# Fitting a minibinder to an HTH bat-type domain

How can one small protein cover exposed hydrocarbon while accommodating the polar and charged groups beside it? That is the problem posed by this site on an HTH bat-type domain-containing protein from Nitrososphaerota, where isoleucine, valine and cysteine share a surface with histidine, aspartate and arginine. All structures and binding outcomes here are computer predictions, not measurements.

Target sequence: MVTEKDESTLLLTFLHNMGYVDEERAVEVGELSAALDLDTERVEEILRRLESDGYVARTRQRGGMVSFYLTGKGVIRVCSIYT

Starting binder, 94 residues: DEFKRLFRASLEFAESLVEKSKSKEEAIKVIEKLIEIYKRYKEVVKEEDQEDERVRKVIKYYEKLLEIIEEFLKKVKNGSIEEGLEFLREEIKQ

Here is the predicted structure of the unmutated complex.
Amino acid sequence: MVTEKDESTLLLTFLHNMGYVDEERAVEVGELSAALDLDTERVEEILRRLESDGYVARTRQRGGMVSFYLTGKGVIRVCSIYT
Amino acid sequence: DEFKRLFRASLEFAESLVEKSKSKEEAIKVIEKLIEIYKRYKEVVKEEDQEDERVRKVIKYYEKLLEIIEEFLKKVKNGSIEEGLEFLREEIKQ
């Protein structure tokens, strides 16, 4: 069974591995939902919490779509999970 | 050793991307993109407080990862995808 902690770790690890690390390299929630096989609402909840902790940031793409990327604090967090 | 699992996961990810490549030229482009990404991660982390031991450890992690991935690139460029993958798989076993 996947817990909320495991899902957050999965999401952060995915952002890190795919290089989503700045406004030019950000990912839409729909793509993230599809990649992780999680409901869009669930992904949004996780992202909101991670953003609150400073691990991800949002940006708006052309066309108004909201996307997210990993911050420097987020990169350090991903690395710390595996220690 | 604190980042051993992350190190292995990163190398396995690189292995997977190259295994999906259809040509030597495509593989080289994939590896070069990974190097660019890891260099950017190192730069982003360097902006954090380097008196924090955790920050310094993460910088060192990316330095080590880059050394391995740059050697991987050389093996593929000077030899073949398979020679590069053999090198990378040996590093994963460490």

The starting binder has no reliably predicted position on the target. Each step edits the parent sequence, meaning the best design so far, and edited positions always belong to the binder.

## The N-terminal loop

Step 1. What does E to A at position 2 do?

Result: The edit is predicted to diminish binding and is dropped. It removes a negative charge, but neither version docks reliably, so contacts cannot explain the loss.

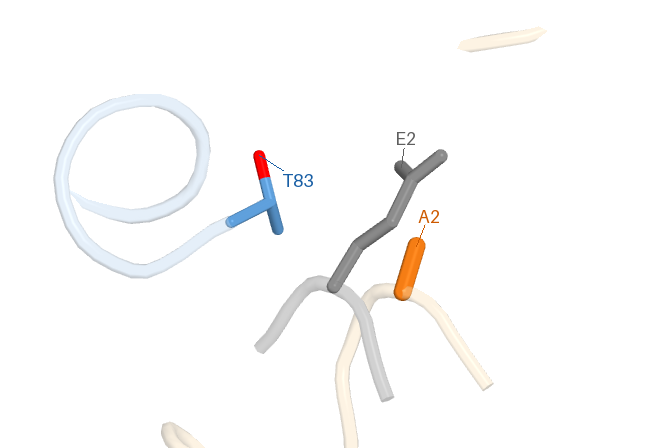
E to A at position 2 near target T83, with the old side chain gray, the new one orange and the target blue. Dashes in these pictures mark polar contacts in a single prediction; only those that persist from model to model count as bonds in the text.

Step 2. How does F to I at position 3 fare?

Result: This variant is expected to be a weaker binder, so F3 stays. A branched chain replaces an aromatic ring, and the pose remains too uncertain to interpret.

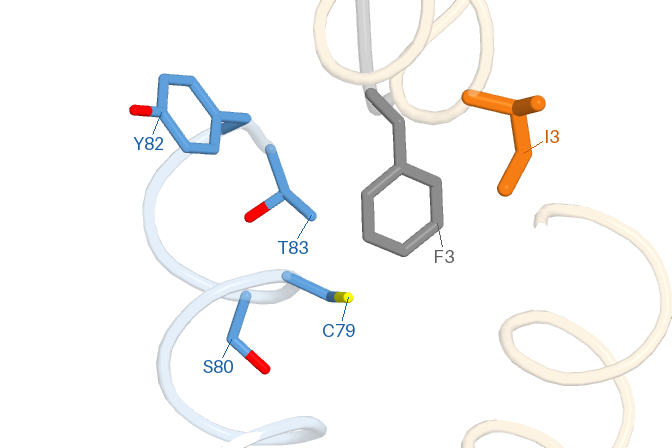
F to I at position 3, with target C79, S80, Y82 and T83.

## Helices 2 and 3 and the loops

Step 3. What follows from V to N at position 45 with E to R at position 48?

Result: The pair is computed to be unfavorable and is discarded. Helix 2 gains an amide and the following loop has a charge reversed, but there is no dependable pose to show which matters.

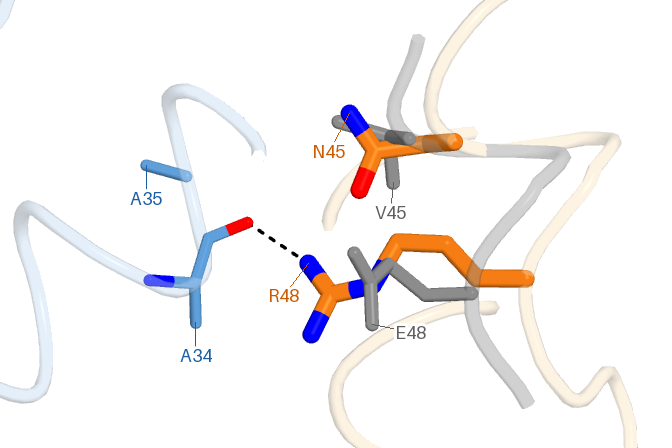
V to N at position 45 and E to R at position 48, with target A34 and A35 and the old binder laid onto the new pose.

Step 4. What about R to Q at position 54, in helix 3?

Result: Predicted binding is about the same, and the parent sequence stands. With or without this charge, the binder's placement is unresolved.

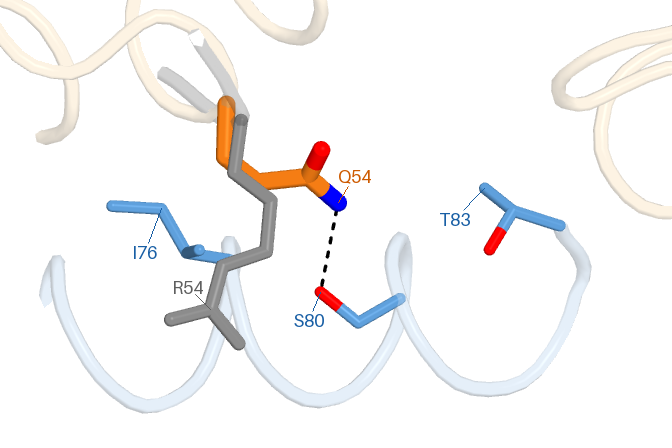
R to Q at position 54, with target I76, S80 and T83.

Step 5. What happens with K to R at position 33 and V to I at position 58?

Result: The pair is predicted to boost binding, and both edits are kept. A credible pose emerges, with I58 in helix 3 resting on target I76 and C79. R33 in helix 2 lies near target R25, a potentially repulsive pairing. Isoleucine's extra carbon therefore seems the likelier help, though neither edit is tested alone.

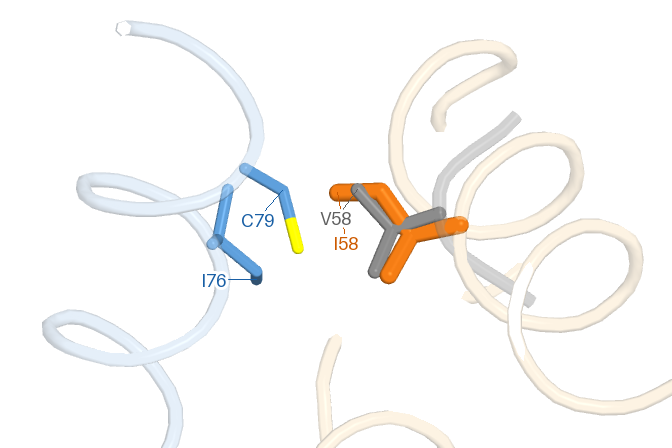
V to I at position 58, with target I76 and C79.

Step 6. How do E to W at position 2 and R to Y at position 40 fare?

Result: The design is predicted to bind far more weakly and is set aside. In the parent sequence, E2 grazes target Y82 and T83, while R40 in helix 2 lies against target V21 and forms a salt bridge with target D22. With the two aromatics, the pose becomes uncertain again. Either the lost charge pair or the added bulk could be responsible.

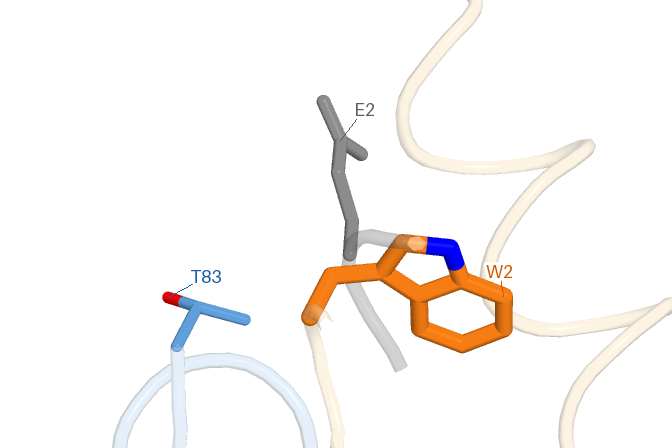
E to W at position 2, with target T83.

Step 7. What does Y to K at position 41, in helix 2, do?

Result: It is predicted to boost binding greatly, and K41 joins the parent sequence. Y41 hydrogen-bonds to the target backbone at L15, H16 and G19 and presses against target H16, V21 and V75. K41 keeps only the backbone bond and packing at H16. Elsewhere, binder A9 now meets target Y82 and R40 settles against target D22, while binder V45 leaves target I76. A slender, flexible chain may let the binder seat better than a rigid ring does, despite touching less itself.

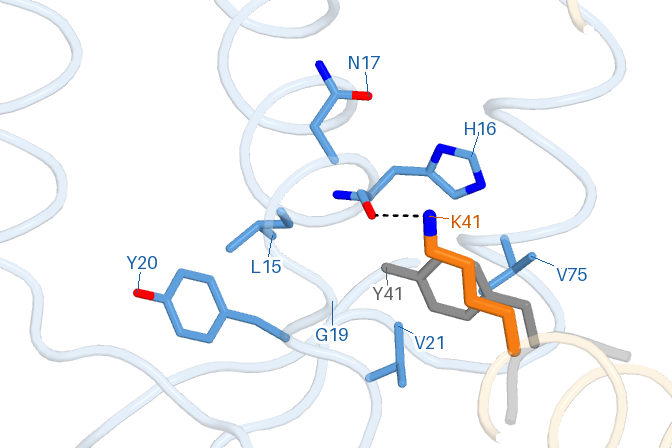
Y to K at position 41, with target residues including L15, H16, G19, V21 and V75.

## Helix 1 and the target's C-terminus

Step 8. What comes of E to D at position 2 with R to M at position 5?

Result: A weaker binder is expected, and neither edit is kept. The shorter D2 loses the contact E2 makes with target T83. R5 in helix 1 lies against target Y82 and hydrogen-bonds to its backbone, whereas M5, lacking a side-chain donor, only brushes it. Binder A9 also loses Y82. Both edits plausibly loosen this edge.

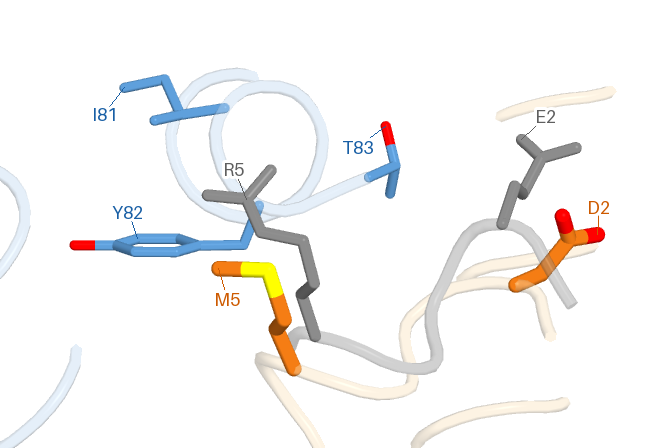
E to D at position 2 and R to M at position 5, with target I81, Y82 and T83.

## Around target V21 and I76

Step 9. What is the effect of R to T at position 40 with E to F at position 48?

Result: The combination is computed to be strongly unfavorable and is dropped. T40 still touches target V21 and D22, but trades the D22 salt bridge for a hydrogen bond to target R25. In the loop, F48 retains E48's contacts with target G72 and I76 and adds target K73. Packing grows elsewhere, yet binder R5 loses its backbone bond to target Y82, and A9 loses that residue too. The lost polar links may outweigh the added packing.

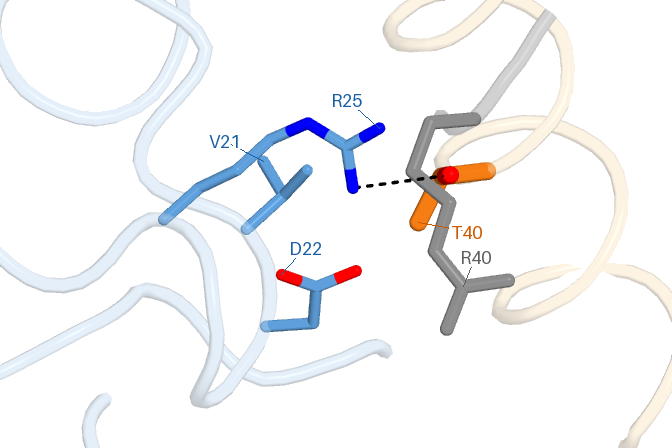
R to T at position 40, with target V21, D22 and R25.

Step 10. What is the effect of V to I at position 44 with E to F at position 48?

Result: This design is predicted to bind more tightly, and both edits carry forward. I44 in helix 2 covers target V21, and F48 covers target G72 and I76, as their predecessors do. Binder A9 leaves target Y82, and R40 loses its packing on target V21 and D22 while keeping the salt bridge. Larger nonpolar side chains probably suit these patches, though their shares cannot be separated. The gain also suggests that F48 alone does not account for the loss in step 9.

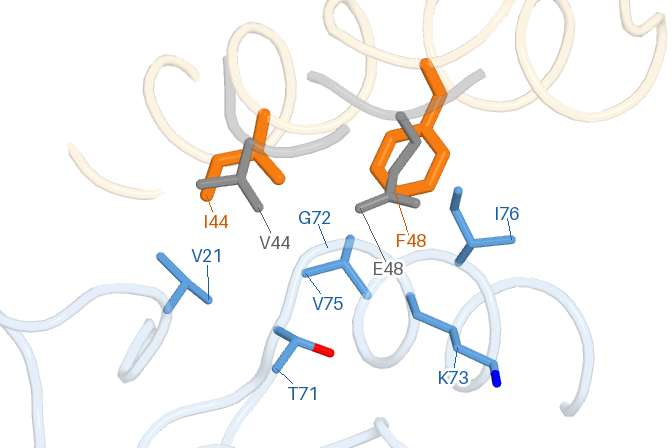
V to I at position 44 and E to F at position 48, with target residues including V21, G72 and I76.

Step 11. What does V to I at position 55, in helix 3, do?

Result: Predicted binding hardly moves, so V55 stays. Valine has no consistent partner on the target, while isoleucine reaches target I76. Binder F48 and I58 already cover that residue, which may leave little to gain.

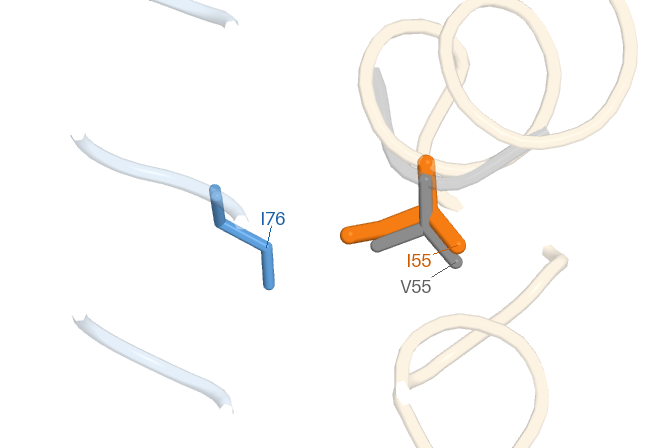
V to I at position 55, with target I76.

## Helices 1 and 2

Step 12. How does F to L at position 13, in helix 1, fare?

Result: The edit is predicted to diminish binding and is not kept. F13 lies against target N17, whereas L13 meets target M18. Binder F3 gains target C79 and L6 gains target H16, but R54 loses a hydrogen bond to target S80. The ring may help hold an orientation that serves distant contacts.

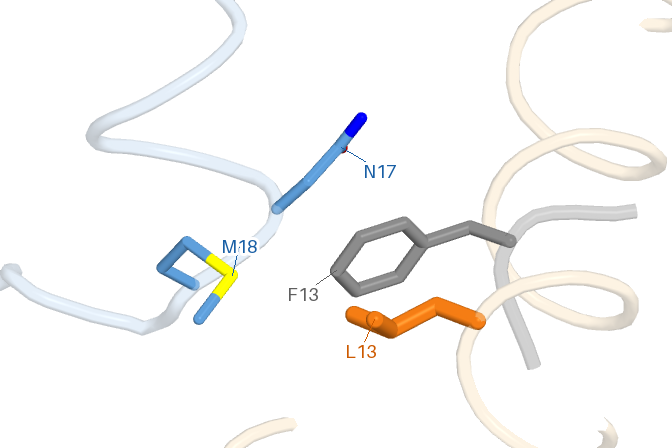
F to L at position 13, with target N17 and M18.

Step 13. What about K to R at position 41?

Result: A much weaker binder is expected, so K41 remains. R41 keeps lysine's backbone bond to target H16 and its current packing on target H16 and V21, and adds a hydrogen bond to the histidine side chain. Binder A9 regains target Y82, but Y62 in helix 3 comes away from target V75 and C79. The broad guanidinium group, like the tyrosine ring, may disturb how the helices sit.

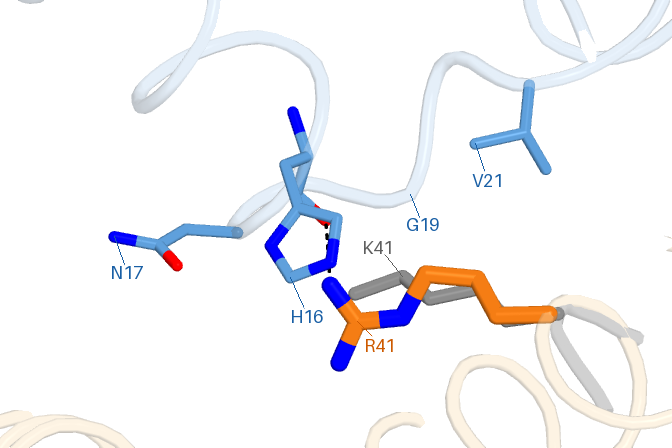
K to R at position 41, with target H16, N17, G19 and V21.

Step 14. What follows from L to K at position 6 with E to Q at position 36?

Result: The variant is predicted to bind more weakly and is discarded. K6 in helix 1 preserves leucine's contacts with target C79 and Y82 and adds a bond to the C79 backbone. Neutral Q36 in helix 2 gives up E36's salt bridge to target R25. Binder R54 gains target I76, while F3 loses target T83. The cost could come from the broken charge pair, from a charge beside nonpolar groups, or from both.

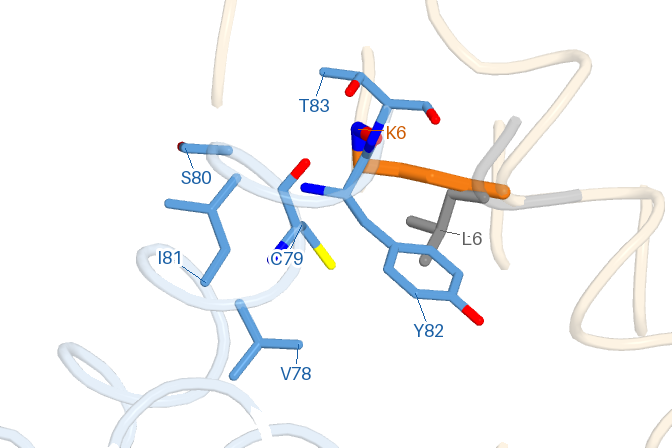
L to K at position 6, with target residues including C79 and Y82.

Step 15. What does Y to N at position 38, in helix 2, do?

Result: The edit is computed to be favorable and is kept. Neither side chain has a lasting contact with the target, but binder Y62 now also rests on target H16. The effect seems indirect, perhaps because a smaller residue lets the binder's helices adjust.

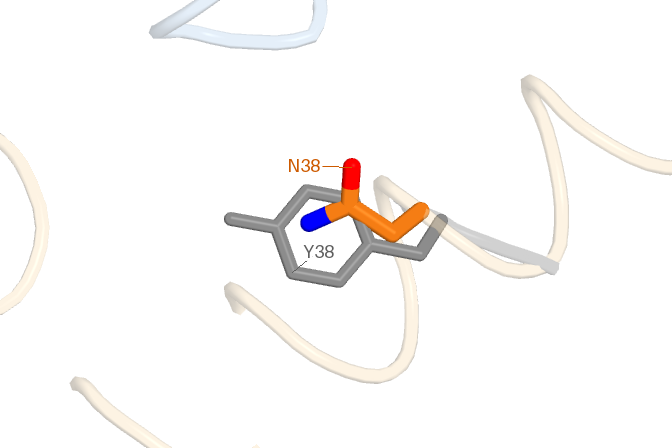
Y to N at position 38, with no target residue close enough to be drawn.

Step 16. What happens with R to T at position 40 and K to L at position 41?

Result: Binding is predicted to stay about level, and the parent sequence is retained. T40 loses the salt bridge to target D22 and only skims target V21 and R25, though it also removes a like charge near R25. L41 loses the backbone bond to target H16, keeps the packing there and reaches target V75 in place of V21, while binder Y62 leaves V75. Gains and losses may cancel, so neither positive charge appears indispensable in this combination.

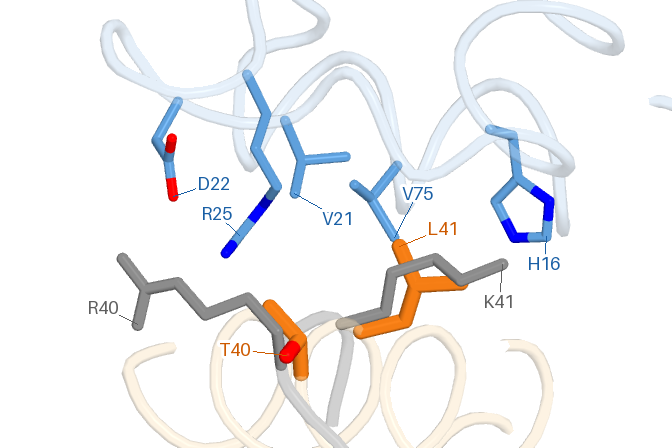
R to T at position 40 and K to L at position 41, with target H16, V21, D22, R25 and V75.

## The whole interface

The best design comes from step 15 and carries R33, N38, K41, I44, F48 and I58. Its interface is modelled with confidence, and it is predicted to bind far more tightly than the start.

Final sequence: DEFKRLFRASLEFAESLVEKSKSKEEAIKVIERLIEINKRKKEIVKEFDQEDERVRKIIKYYEKLLEIIEEFLKKVKNGSIEEGLEFLREEIKQ

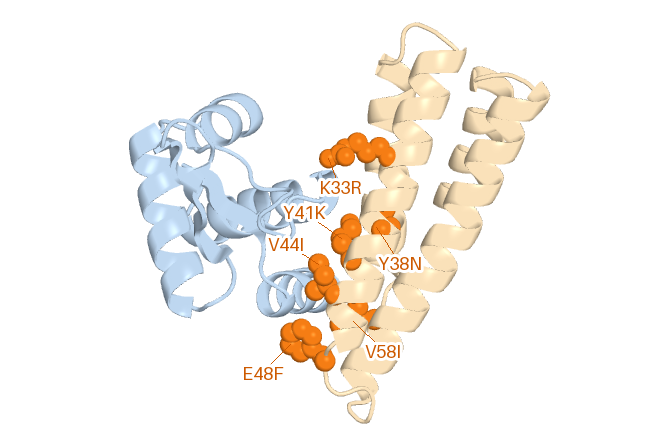
The final complex, with the target pale blue, the binder pale orange and side chains that differ from the start as orange spheres.

The predictions favor nonpolar cover for the target's hydrophobic patches: binder I58 on I76 and C79, binder F48 on G72 and I76, and binder I44 on V21. Binder Y62, never edited, spans target H16, V75 and C79. At position 41, facing target H16, lysine is strongly preferred to tyrosine or arginine, and leucine is tolerated alongside T40, suggesting that shape matters more than charge. Away from direct contact, position 38 does better with asparagine than with tyrosine.

At the edges, the predictions favor keeping binder R5 and L6 against target Y82, aromatic F13 by target N17 and M18, acidic E36 opposite target R25 and, less strictly, basic R40 opposite target D22. Except for F13, these preferences rest on paired edits. The changes to avoid are broad, flat groups at position 41 and edits that add a local contact while displacing others across the interface.